# Designing a minibinder for a GGDEF domain-containing protein from Waltera sp.

Target sequence: MKNEKDFEGYVIVTFDLNNLKQCNDQYGHRAGDEYIINAAHIIEDNFERYGKCYRIGGDEFCCIIPKGRYFKIERVMHKIDQDVEILNHKNIIPVPVGIAYGYAVFTADDTDPEKVRERADEDMYRNKKAMKQS

Starting binder sequence: GMSPKERRSLKFSLAVLKEIFRHLMEDKELNKEERKASAAKIRAIAKGIYDKVKDPKAKEKVKKFIDKIDRELEKEEQ

Predicted structure:
């Protein structure tokens, strides 16, 4: 009962925008804002049927997916990668666009959302490291 | 005031609690007592955040969420 009615099973997805600092530093904040806006649309368009996405900082996004949703993160991210490729071919963002991600699932013992976000961030940095190696 | 990291952490935590609360209130398979018990747990976590946060603007944001929980549960009893 408690597990079925509480946090358990919710999924937190966090994202990192590759080269955003470079974009801001080399091309100014308007170019960086353009990058952020386009990335946000790609993330939202691909996650909206599963959950709700939030901008929690200037360049920080997360998506919250309720328990009980059929969801394959790898399939969703494959579609995001396709949209990113399209965006890169438009040449409207002056740096290579890339969206790294990580996720974590609330367990029955999780009562601090920030600790779950930290697990999702750790997953994200592992995935970002793997992207560089490929 | 709050550091940028602390502000982002608070915004994230509130977003999660708000989304879970919204889903809880929309779940038609829960009876009133089950819903009330789960909402009390969400409220307790929010209260813990409220007690720890020192910035007045941040405390008010958390308080507004706690008040919303209380109002929504009051509507359920009517």
């Amino acid at each position: 009962m408690k597990n079925e009615k509480d946090f358990e099973g919710y999924v937190i997805v966090t994202f990192d925008l590759n080269n955003l600092k470079q974009c801001n530093d080399q091309y100014g904040h308007r170019a960086g804002d353009e990058y952020i806006i386009n990335a946000a649309h790609i993330i939202e368009d691909n996650f909206e049927r599963y959950g709700k996405c939030y901008r929690i900082g200037g360049d920080e996004f997360c998506c919250i997916i309720p328990k009980g949703r059929y969801f394959k993160i790898e399939r969703v991210m494959h579609k995001i990668d396709q949209d990113v490729e399209i965006l890169n071919h438009k040449n409207i963002i002056p740096v290579p666009v890339g969206i790294a991600y990580g996720y974590a699932v609330f367990t029955a013992d999780d009562t601090d959302p920030e600790k779950v976000r930290e697990r999702a961030d750790e997953d994200m940095y592992r995935n970002k490291k793997a992207m560089k190696q490929s | 005031g709050m550091s940028p990291k602390e502000r982002r952490s608070l915004k994230f935590s509130l977003a999660v609690l708000k989304e879970i609360f919204r889903h809880l209130m929309e779940d038609k398979e829960l009876n009133k007592e089950e819903r009330k018990a789960s909402a009390a747990k969400i409220r307790a976590i929010a209260k813990g955040i409220y007690d720890k946060v020192k910035d007045p603007k941040a405390k008010e944001k958390v308080k507004k969420f706690i008040d919303k929980i209380d109002r929504e549960l009051e509507k359920e009893e009517q």

All structures and binding outcomes here were predicted by computation, and none was measured.

## Helix 1 and the loop after it

Adding I20F to the binder was predicted to tighten binding. In helix 1, the isoleucine had rested against the target's F7 and Y10, and the phenylalanine kept those neighbors while also reaching F106. A larger ring probably filled this aromatic patch better. Elsewhere, binder S38 gained a hydrogen bond to target D6, while binder L30 and E34 let go of target K5. The substitution was carried forward.

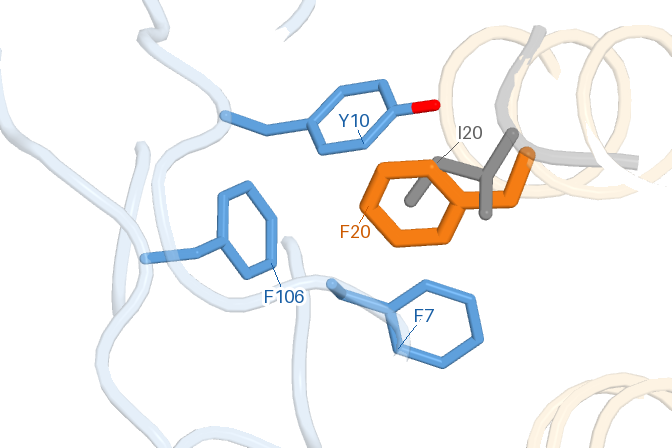
I20F beside target F7, Y10 and F106, with the old side chain in gray, the new one in orange and target residues in blue. Each close-up shows one of several predicted models, with close polar atoms joined by dashes; the description keeps to bonds found in a majority of the models.

After D27F, predicted affinity was about level with the best design so far. Neither side chain at this loop position held a steady contact with the target, so the new ring apparently had nothing to bury itself against. The substitution was dropped.

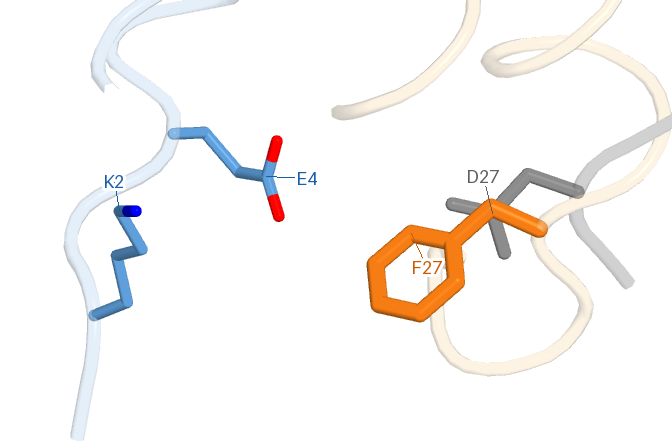
D27F with target K2 and E4.

When S13I was modeled, the complex was essentially unaffected. The serine in helix 1 had only grazed the target's P113 and E114, and isoleucine found no lasting partner despite its greater hydrophobic surface. Serine stayed.

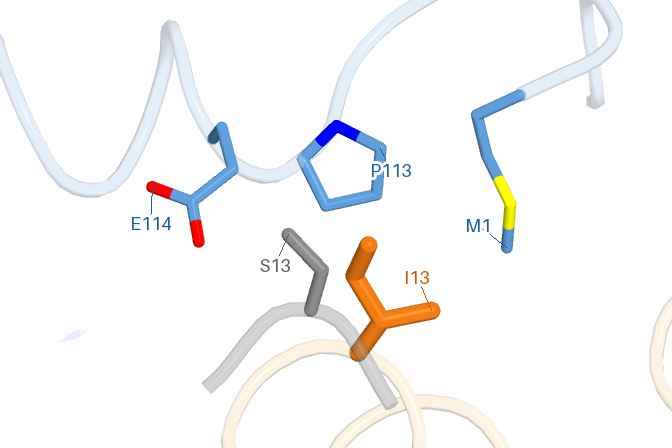
S13I with target M1, P113 and E114.

Adding R8T was expected to strengthen binding. The arginine, early in helix 1, had lain against the target's I56 and E60 and formed a salt bridge with E60. Threonine gave up the charge pair but still touched I56, and it hydrogen-bonded to both E60 and the I56 backbone. A short polar side chain may have suited this spot because it has less flexibility to lose on binding. This variant became the best design so far.

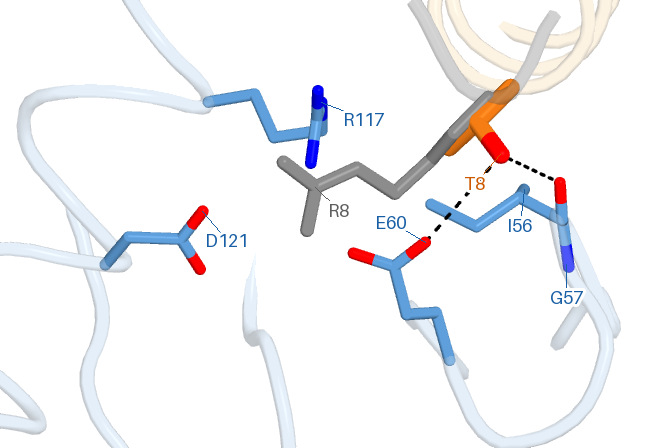
R8T with target I56, G57, E60, R117 and D121.

After F12M, the binder showed a large loss in predicted affinity. The phenylalanine in helix 1 had sat among the target's I12, I56, C62, P113, E114 and R117. Methionine lost touch with P113 and E114, and binder T8 lost its hydrogen bond to the I56 backbone. Binder E19 also slipped off target K52 and Y54. A slender, flexible chain probably could not fill the pocket as the ring had, and F12 was retained.

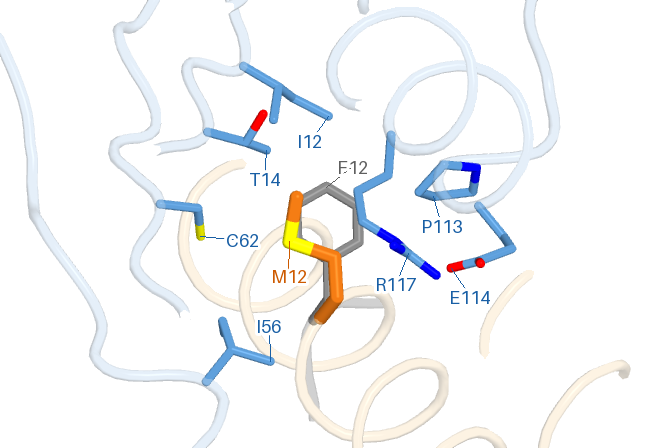
F12M with target I12, T14, I56, C62, P113, E114 and R117.

## Helix 2 and the far end of helix 1

When K41Y was modeled, the complex was destabilized. In the best design so far, this helix 2 lysine only brushed the target's D6 and F7, whereas tyrosine leaned on N3, E4 and F7. The added contact did not explain the loss, although removing a positive charge near acidic target residues may have contributed. Lysine was kept.

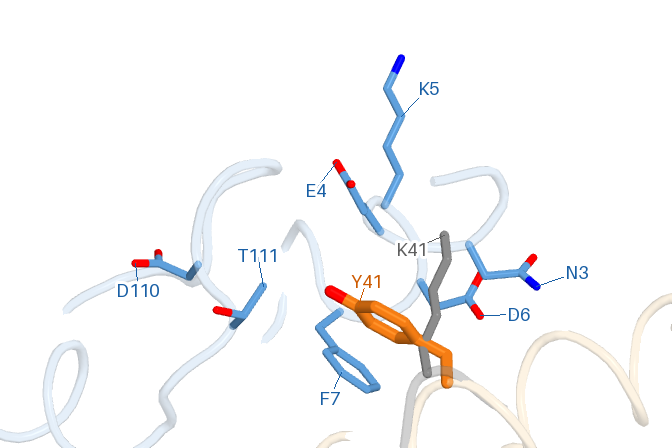
K41Y with target N3, E4, K5, D6, F7, D110 and T111.

Adding H23Y made no clear difference to predicted binding. The histidine, late in helix 1, had touched the target's P66. Tyrosine kept that contact, reached Y10 and hydrogen-bonded to R69, while binder F12 lost contact with target E114. New interactions at the rim, where water competes for polar groups, may have been worth little. The variant was set aside.

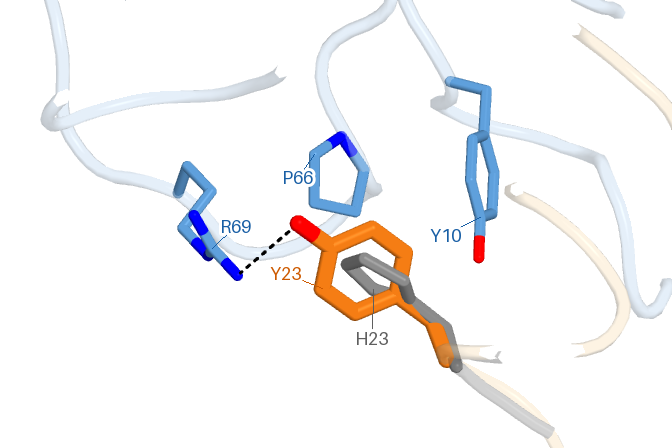
H23Y with target Y10, P66 and R69.

After I45A, computed affinity fell below that of the best design so far. The isoleucine in helix 2 had pressed against the target's T111, and alanine made no steady contact. Trimming the side chain to a methyl group likely left a gap between the proteins, so I45 stayed.

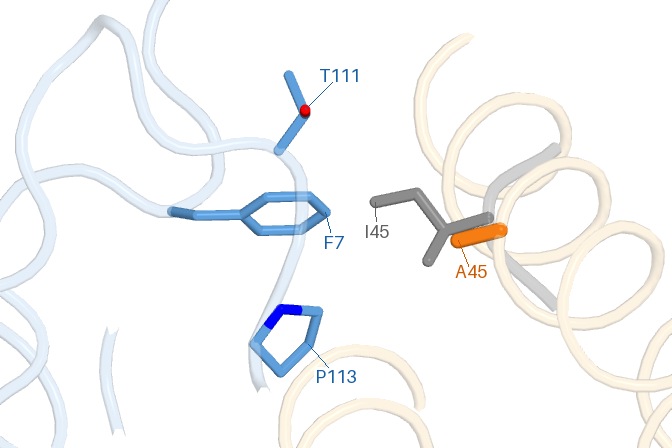
I45A with target F7, T111 and P113.

When E34K was modeled, the stability of the complex hardly changed. This helix 2 glutamate had formed a salt bridge with target K5 in the starting design, but that pairing had disappeared with I20F. Neither glutamate nor lysine now engaged the target, which probably explained why reversing the charge mattered so little. E34 remained.

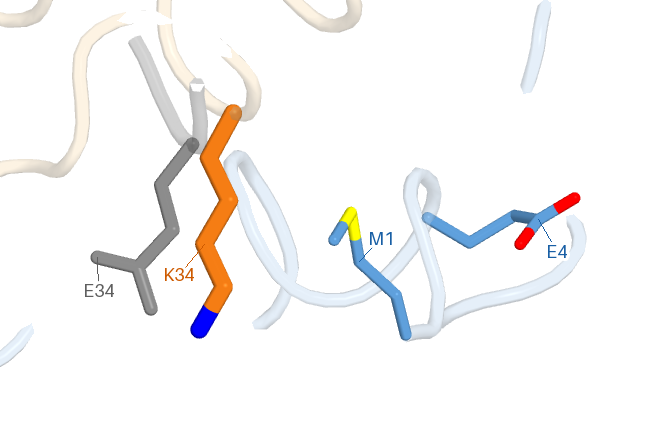
E34K with target M1 and E4.

## The near end of helix 1 and the loop

Adding F12Y left predicted binding about the same. Tyrosine preserved the phenylalanine's contacts with the target's I12, I56, C62, P113, E114 and R117, and added a hydrogen bond to the P113 backbone. Set beside F12M, this suggested that the aromatic ring was what mattered. The hydroxyl may only have repaid the cost of taking it out of water, and phenylalanine was kept.

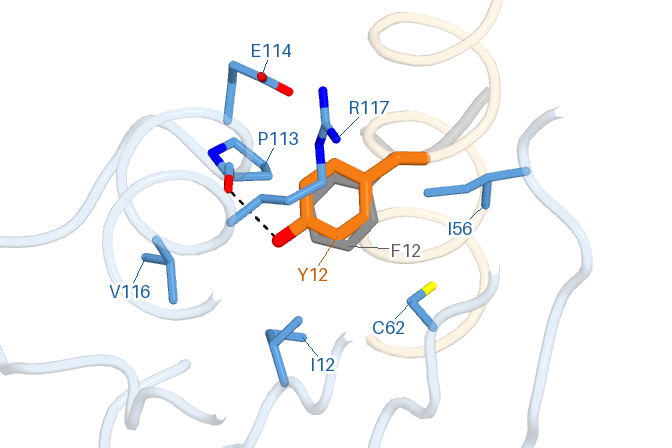
F12Y with target I12, I56, C62, P113, E114, V116 and R117.

After S9H, the binder was predicted to lose affinity. The serine in helix 1 had hydrogen-bonded to the target's E114. Histidine did so too and also lay against that glutamate, so the contacts offered no clear reason for the decline. The bulkier ring may have been harder to accommodate, and serine was retained.

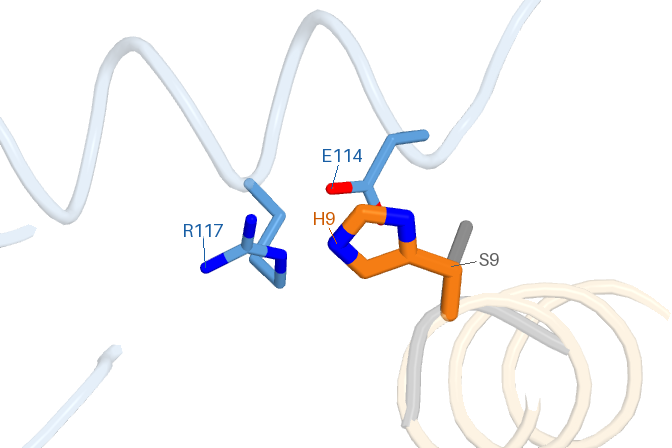
S9H with target E114 and R117.

When E29Q was modeled, the complex was about as stable as before. The loop glutamate had made only glancing contact with the target's K2, and glutamine had no steady partner. The negative charge seemed to contribute little, and the substitution was not adopted.

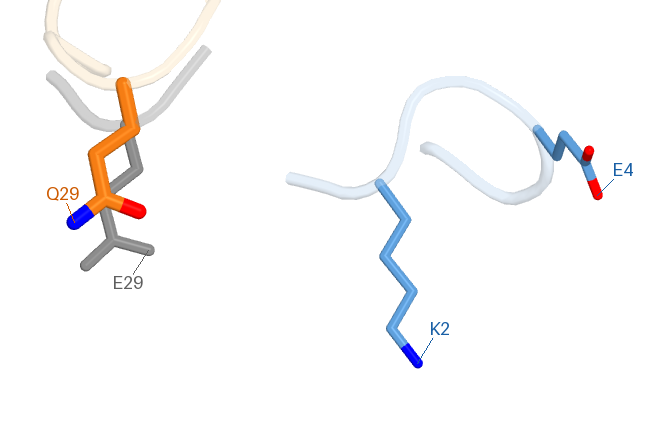
E29Q with target K2 and E4.

## Along helix 2 and across to helix 1

Adding I49V was predicted to make binding tighter. The isoleucine in helix 2 had made no steady target contact, and valine only skimmed the target's P113. The more telling changes were nearby: binder I45 now met P113, and binder K52 formed a salt bridge with target D112, although binder F12 lost contact with target E114. The smaller side chain may have let helix 2 settle more snugly on the target. The substitution was carried forward.

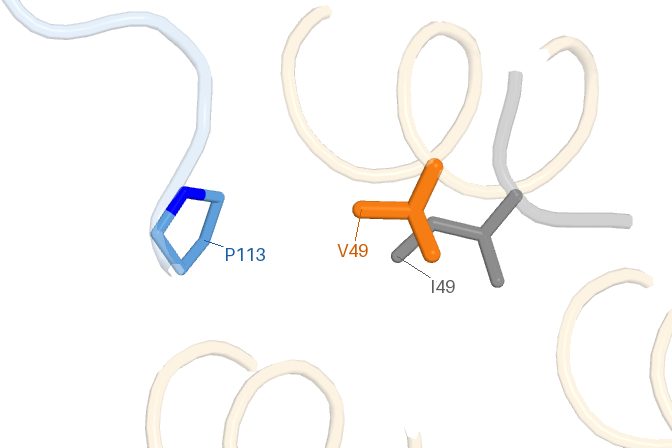
I49V with target P113.

After K36A, expected affinity matched that of the best design so far. Neither lysine nor alanine at this helix 2 position engaged the target, consistent with a site outside the interface. Lysine was left in place.

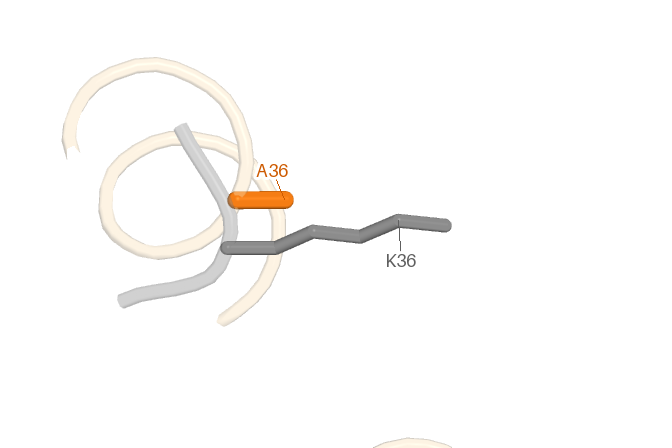
K36A, with no target residue close enough to be drawn.

When I45T was modeled, the complex became less stable. Isoleucine had been seated against the target's T111 and P113, which threonine touched only lightly. The salt bridge from binder K52 to target D112 also disappeared, as did the contact of binder S13 with target P113. Threonine is branched like isoleucine but smaller and more polar, so together with I45A this pointed to a need for hydrophobic bulk. I45 was kept.

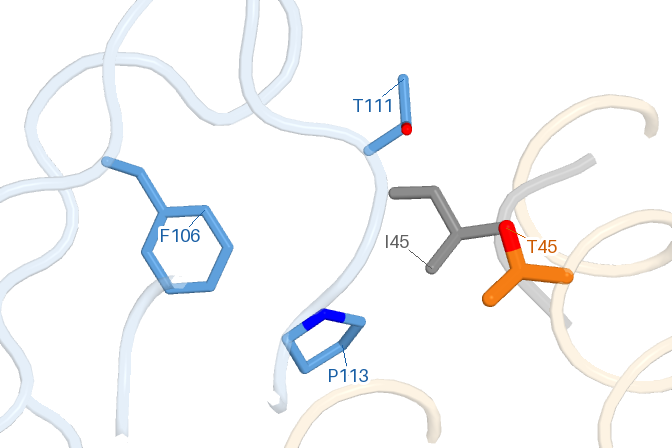
I45T with target F106, T111 and P113.

Adding G48V improved predicted binding. Glycine had offered the target no steady contact from this part of helix 2, whereas valine reached the target's T111 and D112. The binder's neighboring residues also engaged more fully, with I45 against target F106, V49 against P113 and K52 against D112. Valine probably filled an empty space, and replacing a flexible glycine may also have steadied the helix. This variant became the best design so far.

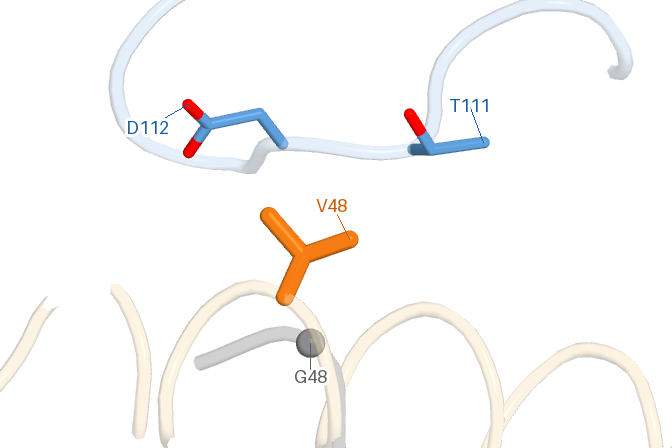
G48V with target T111 and D112.

After F12L, predicted affinity dropped sharply. Leucine kept the phenylalanine's contacts with the target's I56, C62 and R117 but lost I12 and P113. On the other helix, binder I45 came away from target F106, T111 and P113. As with methionine, hydrophobicity alone was apparently insufficient, and the ring may have helped to seat both helices. F12 stayed.

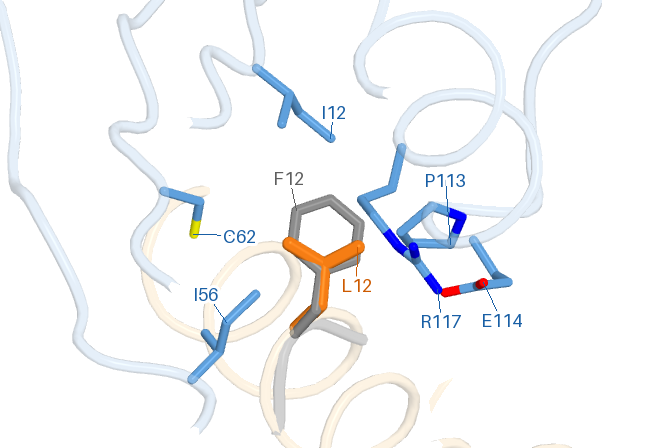
F12L with target I12, I56, C62, P113, E114 and R117.

## The interface as a whole

The best design overall carried R8T+I20F+G48V+I49V. It was predicted to bind far better than the starting design, and its interface was modeled with confidence.

Final binder sequence: GMSPKERTSLKFSLAVLKEFFRHLMEDKELNKEERKASAAKIRAIAKVVYDKVKDPKAKEKVKKFIDKIDRELEKEEQ

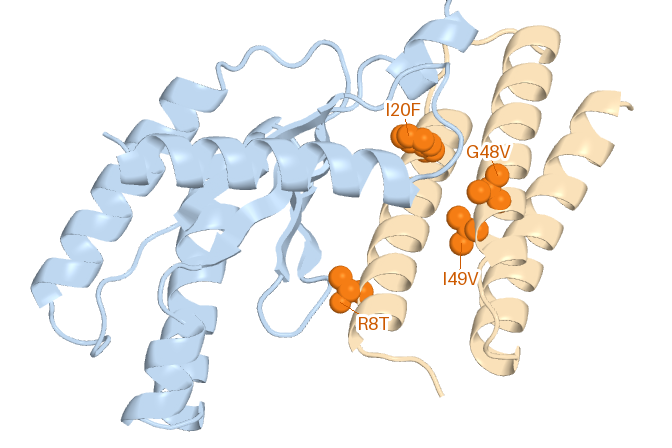
The whole final complex, with the target in pale blue, the binder in pale orange and the side chains that differ from the start as orange spheres.

Above all, the predictions favored an aromatic ring at binder position 12, in the pocket formed by the target's I12, I56, C62, P113 and R117. Phenylalanine and tyrosine served about equally. Helix 1 also did best with phenylalanine at 20, against target F7, Y10 and F106, and with small polar residues at 8 and 9: threonine for target I56 and E60, and serine for target E114. Binder A15, V16, E19 and I42 contacted the target as well, but were never varied.

On helix 2, the predictions favored a hydrophobic patch of isoleucine at 45 and valines at 48 and 49, covering target F106 and T111 through P113. Beside it, binder K52 formed a salt bridge with target D112.

The models argued against methionine or leucine at binder position 12, alanine or threonine at 45, histidine at 9 and tyrosine at 41. The substitutions tried at 13, 23, 27, 29, 34 and 36 made little predicted difference. Extra contacts alone did not ensure a gain, and the predictions favored side chains whose size and shape fitted the target surface.